The starting design is an antibody Fv that sits against a DUF3850 domain-containing protein from Spirosoma, touching it with both its heavy chain (HC) and light chain (LC). All structures and binding effects here are computed, not measured.

Target: MPEPTPKPRHKLKCLPEFFQEVKAGYKGFECRLNDRNYQVGDELLLEEWSEESGYSGDSVLVDVAYVLPGGQFGIEPGYCVMSIVWSINLDFNKFLYEEGPEHEDGFPITTFCG

Starting design: VH: DVQLQESGPSLVKPSQTLSLTCSVTGDAFSNNHWSWIRKFPGNRLEYMGFVTYGDITFYNPSLKSRISITRDTSKNQYYLDLNSVTTEDTATYYCANAALRYWGQGTLVTVSA VL: DIVLTQSPATLSVTPGNSVSLSCRASQSIFQALHWYQQKSHESPRLLIKYAKILLSGIPSRFSGSGSGTDFTLSINSVETEDFGMYFCQQVFNRPYTFGGGTKLEIK

The predicted pose of the binder on its target:
Amino acid sequence: MPEPTPKPRHKLKCLPEFFQEVKAGYKGFECRLNDRNYQVGDELLLEEWSEESGYSGDSVLVDVAYVLPGGQFGIEPGYCVMSIVWSINLDFNKFLYEEGPEHEDGFPITTFCG
Amino acid sequence: DVQLQESGPSLVKPSQTLSLTCSVTGDAFSNNHWSWIRKFPGNRLEYMGFVTYGDITFYNPSLKSRISITRDTSKNQYYLDLNSVTTEDTATYYCANAALRYWGQGTLVTVSA
Amino acid sequence: DIVLTQSPATLSVTPGNSVSLSCRASQSIFQALHWYQQKSHESPRLLIKYAKILLSGIPSRFSGSGSGTDFTLSINSVETEDFGMYFCQQVFNRPYTFGGGTKLEIK
Repeated sequence: MPEPTPKPRHKLKCLPEFFQEVKAGYKGFECRLNDRNYQVGDELLLEEWSEESGYSGDSVLVDVAYVLPGGQFGIEPGYCVMSIVWSINLDFNKFLYEEGPEHEDGFPITTFCG
Repeated sequence: DVQLQESGPSLVKPSQTLSLTCSVTGDAFSNNHWSWIRKFPGNRLEYMGFVTYGDITFYNPSLKSRISITRDTSKNQYYLDLNSVTTEDTATYYCANAALRYWGQGTLVTVSA
Repeated sequence: DIVLTQSPATLSVTPGNSVSLSCRASQSIFQALHWYQQKSHESPRLLIKYAKILLSGIPSRFSGSGSGTDFTLSINSVETEDFGMYFCQQVFNRPYTFGGGTKLEIK
């Protein structure tokens, strides 16, 4: 496959409870360690994953519409809250995805502010 | 490439239900979210609502309980039903993906006695 | 609902000149604003996402700026194919609302 020009596109594990709410359109944010310097306009590929079952094979592609840096409103420094909307793109498998580092203990970090 | 096409009547009488179909070509229908938008005379656009591939819906409160958006994956189609129409529902109706990147060509629906 | 006010309603320009179209939001929407072009007898076409990110395939003479409540679409050296309607849309809160549009027409 031809390799496209790199775009900020991030693969993230997402626990099933939160994944289903994002996919349904009820959950409009992600709160995460900002280990990838998320920017407005980046795409997040949220992959449904649990420790018990691994990847379900389901995913949802969202755009970052806003980034609230941590260190304010009770959000720990180094974290951010991102407003997310469904991506304008319809083909999840067409582009290379940037994978972030594994978290230190191998667990997904899914700290959320409601 | 994704293509969307609206179909349905061009004339509807007041108090009836406006029913439109959007046909989606290609492999994009499954696992995507689909919307209806309308453009009134005078160029005002309104996001009417969407349906997810999991059949979760959002409807613009301005339409109250008059709107229904449904889908049929076996036909690669989704539908708009707008009940109890008035002349103020005269508009060009567009189907589109929920994020509004891919649009149909639009179909004018006139509500007239 | 978040109201978007576009101005001017109509903008007449000679090809080759530059223009700016305004969109103002009734509350802060941060950068959650898209710009669309709609030519006669066509469906809307997304030009700019998130206030300033130009979509692939859109000419570089188009640009967007602004955040919060005041946003601008600029077209350097307008070409004849650029005439038509331009709409802004907010994607901050549902329902996602549109501005009333600016008609760009030949002077």

Numbering is sequential along each chain. Binder residues carry HC or LC, and unprefixed residues are the target's.

Three hydrophobic target residues form the centre of the interface. Trp86 lies against HC His33, Phe50 and Thr52. Ile88 sits between HC Ala99 and Arg101 and LC Leu46, Lys49 and Leu55, while Leu90 is surrounded by HC Val2, Asn32, Trp34, Asn97 and Tyr102. Elsewhere, CDR-H2 reaches Lys23, Ala24 and Tyr26, and LC Tyr50 hydrogen-bonds to Asp63. Each trial modifies the best design so far, called the reference, and is compared with it.

## Trial 1

HC N32Y/T52I ranks lower than the starting design, which remains the reference. HC Asn32 originally touches Leu90, and HC Thr52 touches Trp86. Larger side chains may crowd these contacts, but the variant cannot be placed reliably.

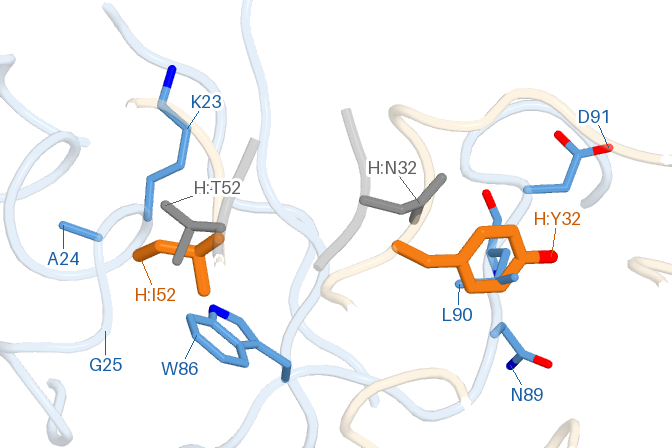
HC N32Y/T52I overlaid on the reference pose near Trp86 and Leu90, with old side chains gray, new ones orange and target residues blue. Each close-up shows one of several predicted models, with close polar atoms joined by dashes; the text follows the consensus of the predictions, so the two can differ.

## Trial 2

HC I56T/LC Y50I is predicted to bind better and becomes the reference. HC Thr56 keeps Ala24 but loses Tyr26. LC Ile50 still touches Asp63 and Ala65, giving up Val40, Gly41 and the hydrogen bond. Meanwhile, LC Lys49 forms a salt bridge with Asp63, and HC Tyr53 gains contact with Asp58 and a hydrogen bond to the Ser59 backbone. These gains may outweigh the losses, though neither replacement can be credited alone.

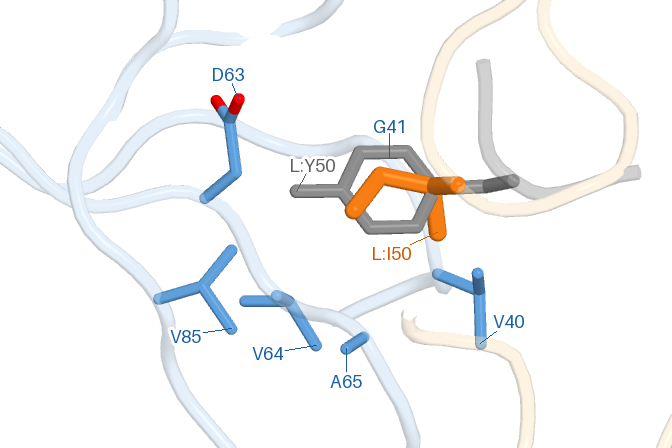
LC Y50I beside Val40, Gly41, Asp63 and Ala65.

## Trial 3

With HC Y102D/LC F30L, the modelled interaction gets much weaker. The original rings rest on Leu90 and Tyr66, respectively. No dependable structure emerges, but a carboxylate would be a poor partner for leucine.

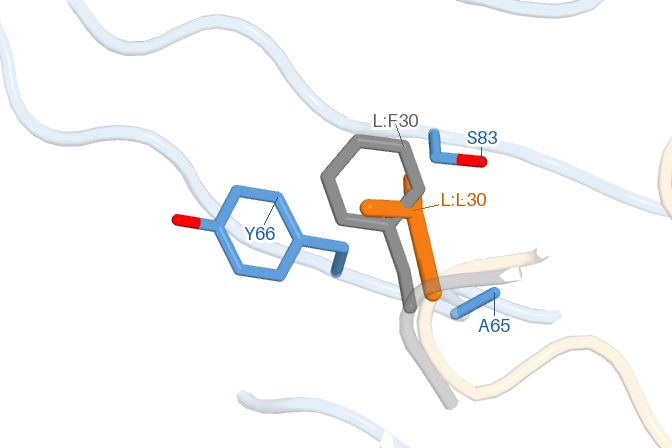
LC F30L near Ala65 and Tyr66.

## Trial 4

HC G54W/LC Q31L is expected to reduce affinity sharply. HC Gly54 only grazes Lys23, and LC Gln31 lies against Val40. Tryptophan may not fit a loop shaped around glycine, although the variant's position is too uncertain to tell.

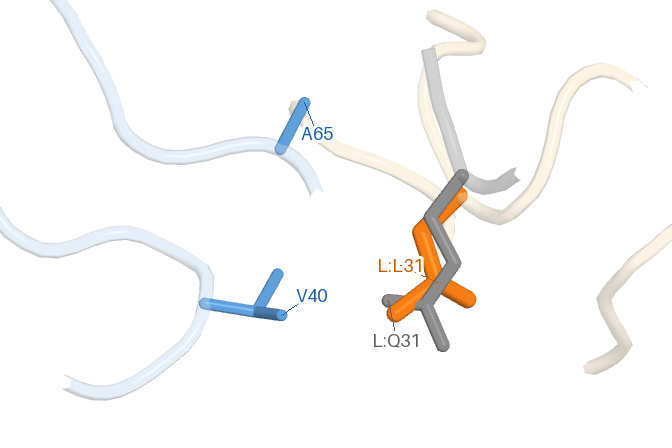
LC Q31L with Val40 and Ala65.

## Trial 5

HC N32A/T56I is predicted to bind worse. In the reference, HC Asn32 touches Leu90 and Asp91 and hydrogen-bonds to the Asp91 backbone, whereas alanine merely brushes Leu90. HC Ile56 recovers Tyr26, but the bond from HC Tyr53 to Ser59 disappears. The lost backbone hydrogen bonds plausibly matter more than the regained packing.

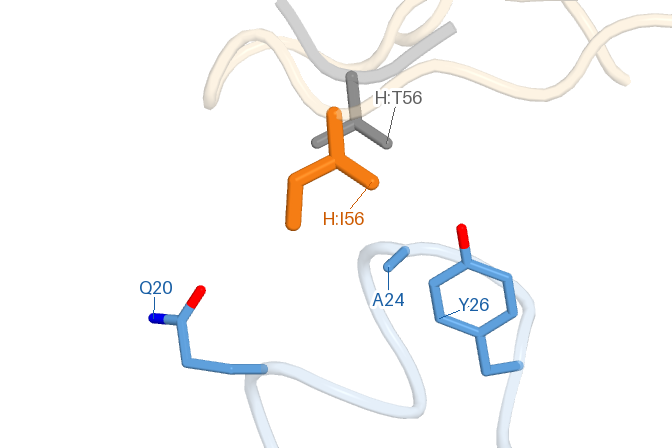
HC T56I beside Ala24 and Tyr26.

## Trial 6

HC R101F/LC R94F ranks far lower. HC Arg101 lies along Ile88 and hydrogen-bonds to Asn89, while LC Arg94 touches Gly25 and Tyr26 and bonds to the Gly25 backbone. The new contacts are uncertain, but phenylalanine's side chain can supply neither bond.

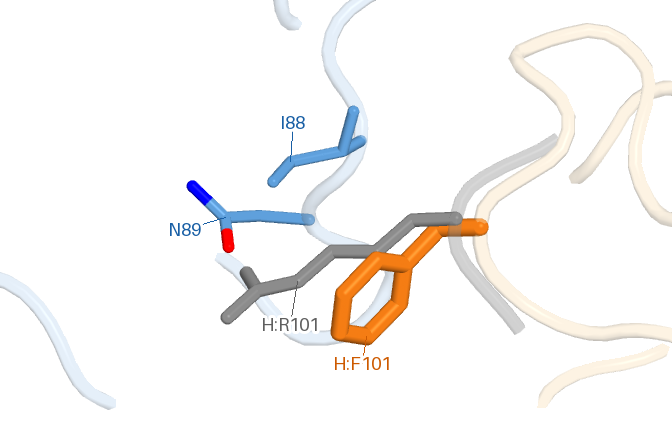
HC R101F next to Ile88 and Asn89.

## Trial 7

The replacements HC A99V/LC V91Y greatly weaken the modelled interaction. HC Ala99 already meets Ile88, and LC Val91 meets Val85. The added bulk may not fit, though there is no trustworthy model to show a clash.

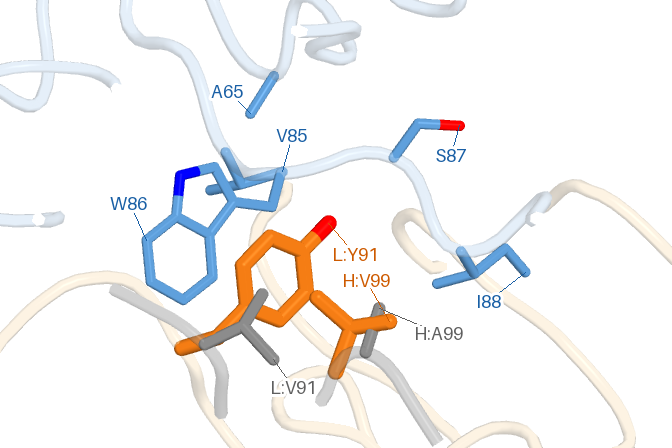
HC A99V/LC V91Y around Val85, Trp86 and Ile88.

## Trial 8

HC N31G/LC F30G is expected to enhance affinity, and both glycines are carried forward. HC Asn31 touches Asp91, whereas its replacement has no steady partner. LC Phe30 rests on Tyr66, whereas its replacement only skims Ala65. These lost contacts do not explain the improvement, though more flexible loops might settle more easily.

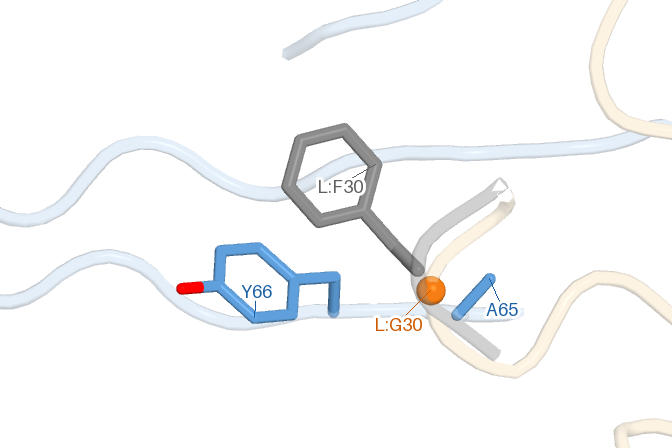
LC F30G near Ala65 and Tyr66.

## Trial 9

HC H33F/LC V91G is predicted to bind much worse than the new reference. The pair removes a polar ring beside Trp86 and a side chain against Val85. Either loss could matter, and the variant's binding arrangement is unresolved.

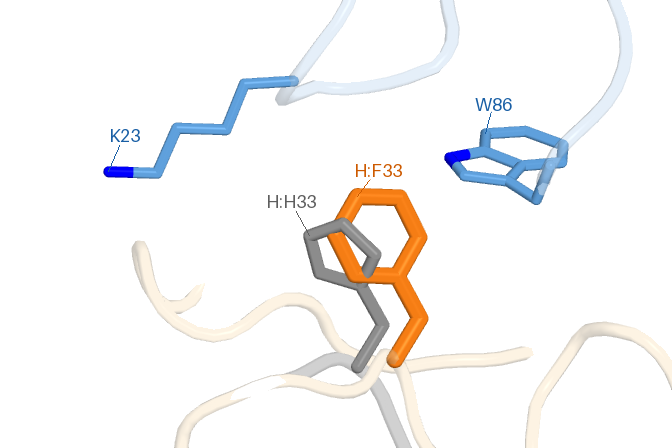
HC H33F with Lys23 and Trp86.

## Trial 10

HC T52N/R101L ranks much lower. HC Thr52 touches Ala24 and Trp86, and HC Arg101 touches Ile88. No reliable complex results. Asparagine lacks threonine's methyl group and leucine lacks arginine's reach, so either could disturb the fit.

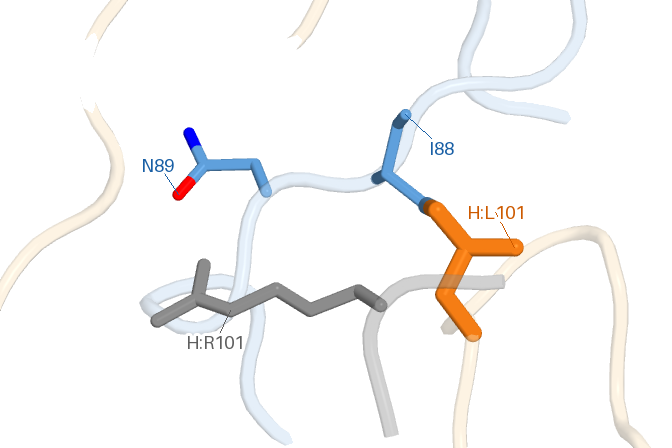
HC R101L beside Ile88 and Asn89.

## Trial 11

With LC I50Y/V91M, the modelled interaction gets stronger, making this the reference. Restored LC Tyr50 keeps Asp63 and Ala65 and regains Val40, Gly41 and its hydrogen bond to Asp63. LC Met91 touches Val85 more lightly than valine does. The LC Lys49 salt bridge goes, as do the contacts of HC Thr52 with Ala24 and LC Ile53 with Gly41.

Tyrosine's broad ring and hydroxyl seem suited to this partly polar patch. Yet the opposite replacement also belongs to an improvement, in trial 2, so its own contribution is unsettled.

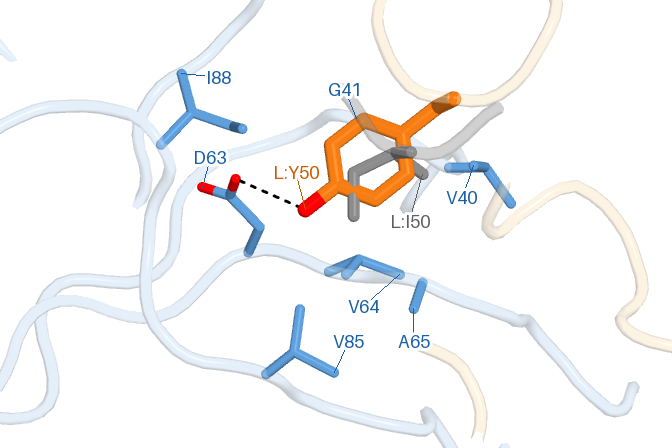
LC I50Y among Val40, Gly41, Asp63 and Ala65.

## Trial 12

HC A28I/LC I53D is expected to reduce affinity greatly. HC Ala28 fits against Leu90 and Phe92, where isoleucine may be too large. LC Ile53 touches Lys7, which an aspartate could in principle attract, but no credible placement supports that pairing.

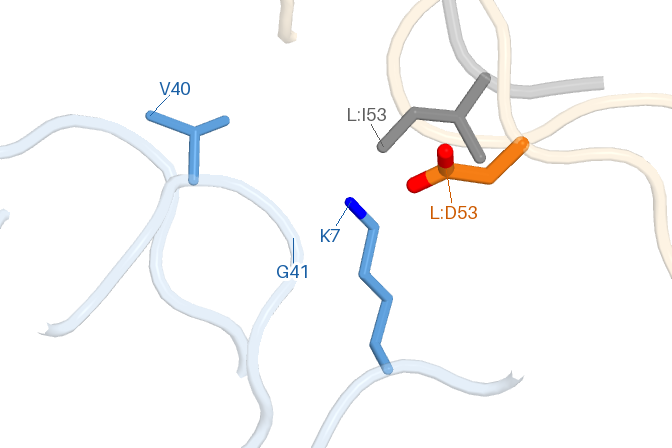
LC I53D near Lys7, Val40 and Gly41.

## Trial 13

HC T56S/Y102M ranks far below the reference, in which HC Thr56 now touches both Ala24 and Tyr26. Losing its methyl group, or the ring against Leu90, could loosen the packing. The new contacts remain unknown.

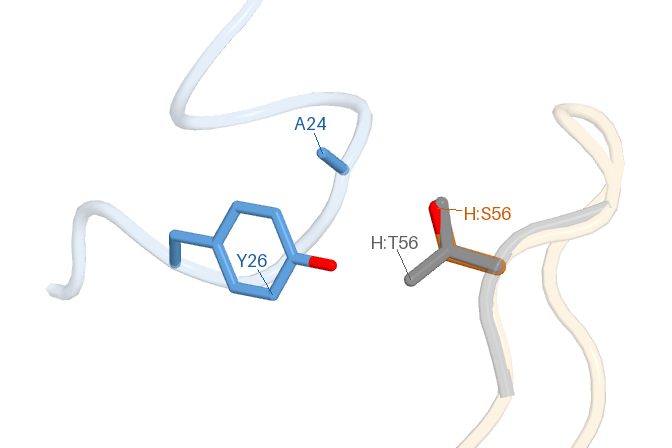
HC T56S overlaid on the reference pose by Ala24 and Tyr26.

## Trial 14

For HC Y53F/LC I53V, predicted binding is far worse. HC Tyr53 lies against Lys23, Asp58 and Val60 and hydrogen-bonds to Asp58 and the Ser59 backbone. Removing its hydroxyl is a plausible cause, but the LC side chain at Lys7 also shortens, and the variant cannot be positioned with confidence.

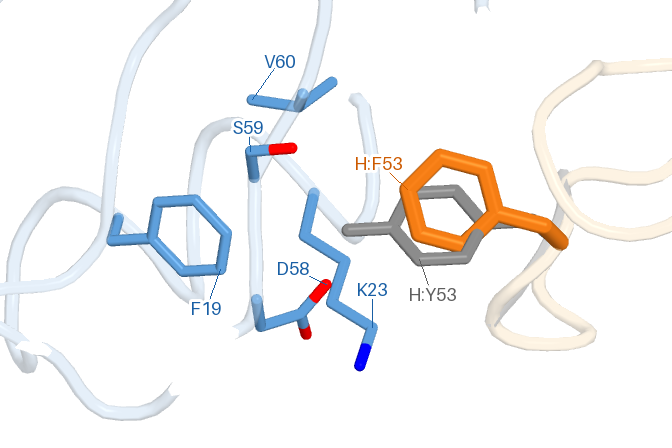
HC Y53F overlaid on the reference pose near Lys23, Asp58, Ser59 and Val60.

## Trial 15

HC T56L/LC I53Q makes the modelled interaction much weaker. HC Leu56 keeps Tyr26 but loses Ala24, and LC Gln53 trades Lys7 for a hydrogen bond to the Val40 backbone. HC Thr52 also gains a bond to the Ala24 backbone.

However, HC Ala28 loses Phe92, HC Asn32 loses both its packing and its bond with Asp91, and HC Asp1 comes close to the like charge of Asp91. The new hydrogen bonds apparently cannot offset the disruption along this target loop.

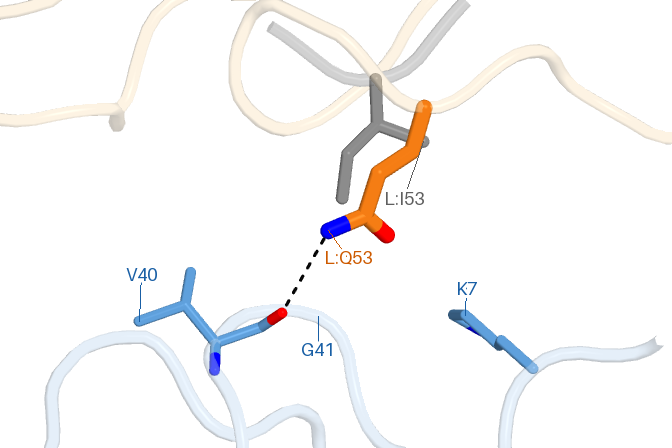
LC I53Q with Lys7, Val40 and Gly41.

## Trial 16

HC G31S/Y102E ranks much lower. HC Gly31 hardly reaches Asp91, while HC Tyr102 covers Leu90. As in trial 3, an acid beside this leucine is a likely liability, though the geometry is uncertain.

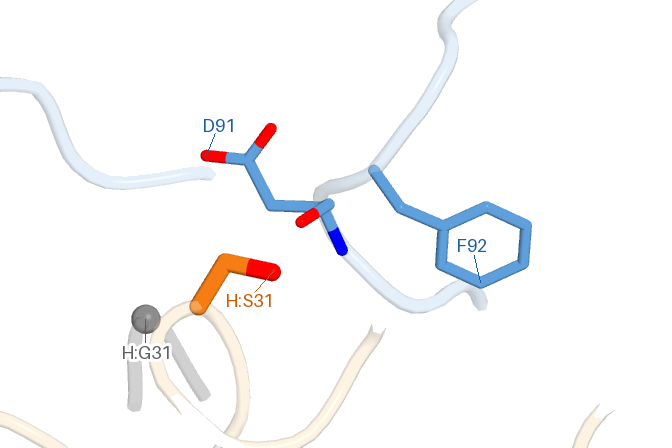
HC G31S overlaid on the reference pose beside Asp91 and Phe92.

## Trial 17

HC H33Y/T56I is predicted to bind far worse. No clear structure shows what becomes of the contacts with Trp86, Ala24 and Tyr26. A larger ring may fit poorly against Trp86, consistent with trial 9, but HC T56I also features in the setback of trial 5.

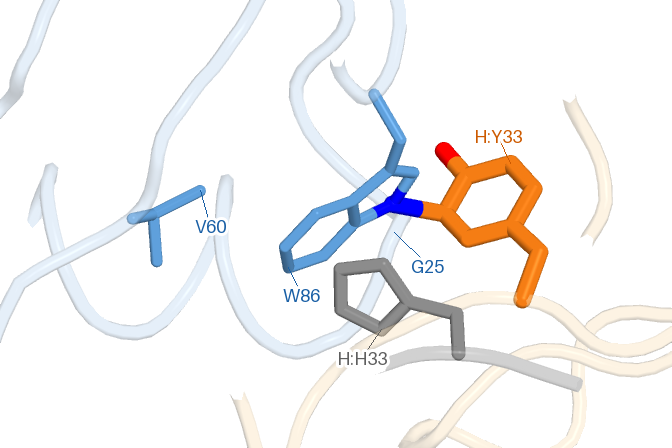
HC H33Y near Gly25, Val60 and Trp86.

## Trial 18

With HC N32D/T52A, a large reduction in affinity is expected. Aspartate puts a negative charge where HC Asn32 bonds to Asp91, and alanine offers Trp86 less surface than threonine. Both explanations rest on the reference, since the variant has no reliable placement.

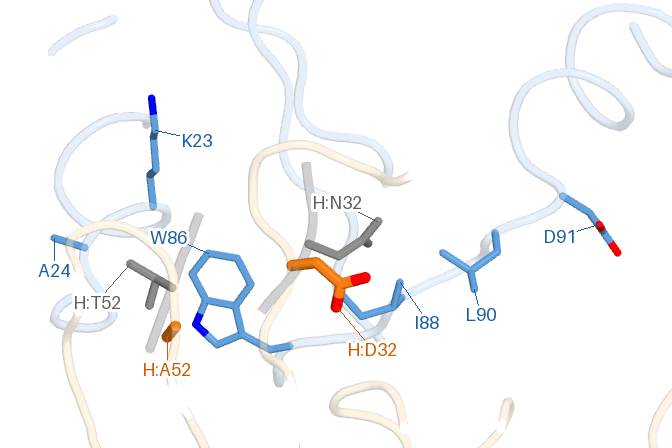
HC N32D/T52A around Trp86, Leu90 and Asp91.

## The resulting design

The best design is the reference from trial 11, which ranks far higher than the start. It carries HC N31G/I56T and LC F30G/V91M, with LC Tyr50 restored. Its interface is predicted with moderate confidence.

Final design: VH: DVQLQESGPSLVKPSQTLSLTCSVTGDAFSGNHWSWIRKFPGNRLEYMGFVTYGDTTFYNPSLKSRISITRDTSKNQYYLDLNSVTTEDTATYYCANAALRYWGQGTLVTVSA VL: DIVLTQSPATLSVTPGNSVSLSCRASQSIGQALHWYQQKSHESPRLLIKYAKILLSGIPSRFSGSGSGTDFTLSINSVETEDFGMYFCQQMFNRPYTFGGGTKLEIK

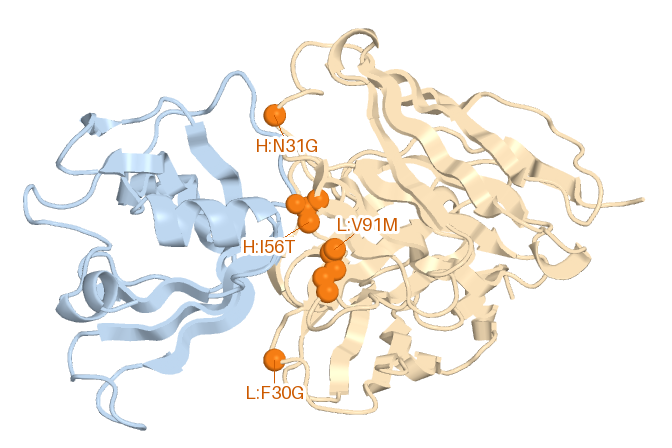
The whole final complex, with the target pale blue, the binder pale orange and side chains that differ from the start as orange spheres.

## What this target wants

Because replacements come in pairs, preferences at single positions are inferences. The predictions favor close packing around Trp86, Ile88 and Leu90. That means HC His33 and Thr52 at the tryptophan, small HC Ala99 and long HC Arg101 at the isoleucine, and small HC Ala28 and aromatic HC Tyr102 at the leucine.

Around this core, they favor side chains that can hydrogen-bond: HC Asn32 to the Asp91 backbone, HC Tyr53 to Asp58 and the Ser59 backbone, and LC Arg94 to the Gly25 backbone. Asp63 can be partnered by LC Tyr50 or, alongside LC Ile50, by LC Lys49. The best design also has threonine at HC 56 and methionine at LC 91, and its glycines at HC 31 and LC 30 suggest that some contacts are dispensable.

The predictions argue against acids near Leu90 and Asp91, extra bulk at the snug core positions, and stripping the polar groups that hold the target's backbone.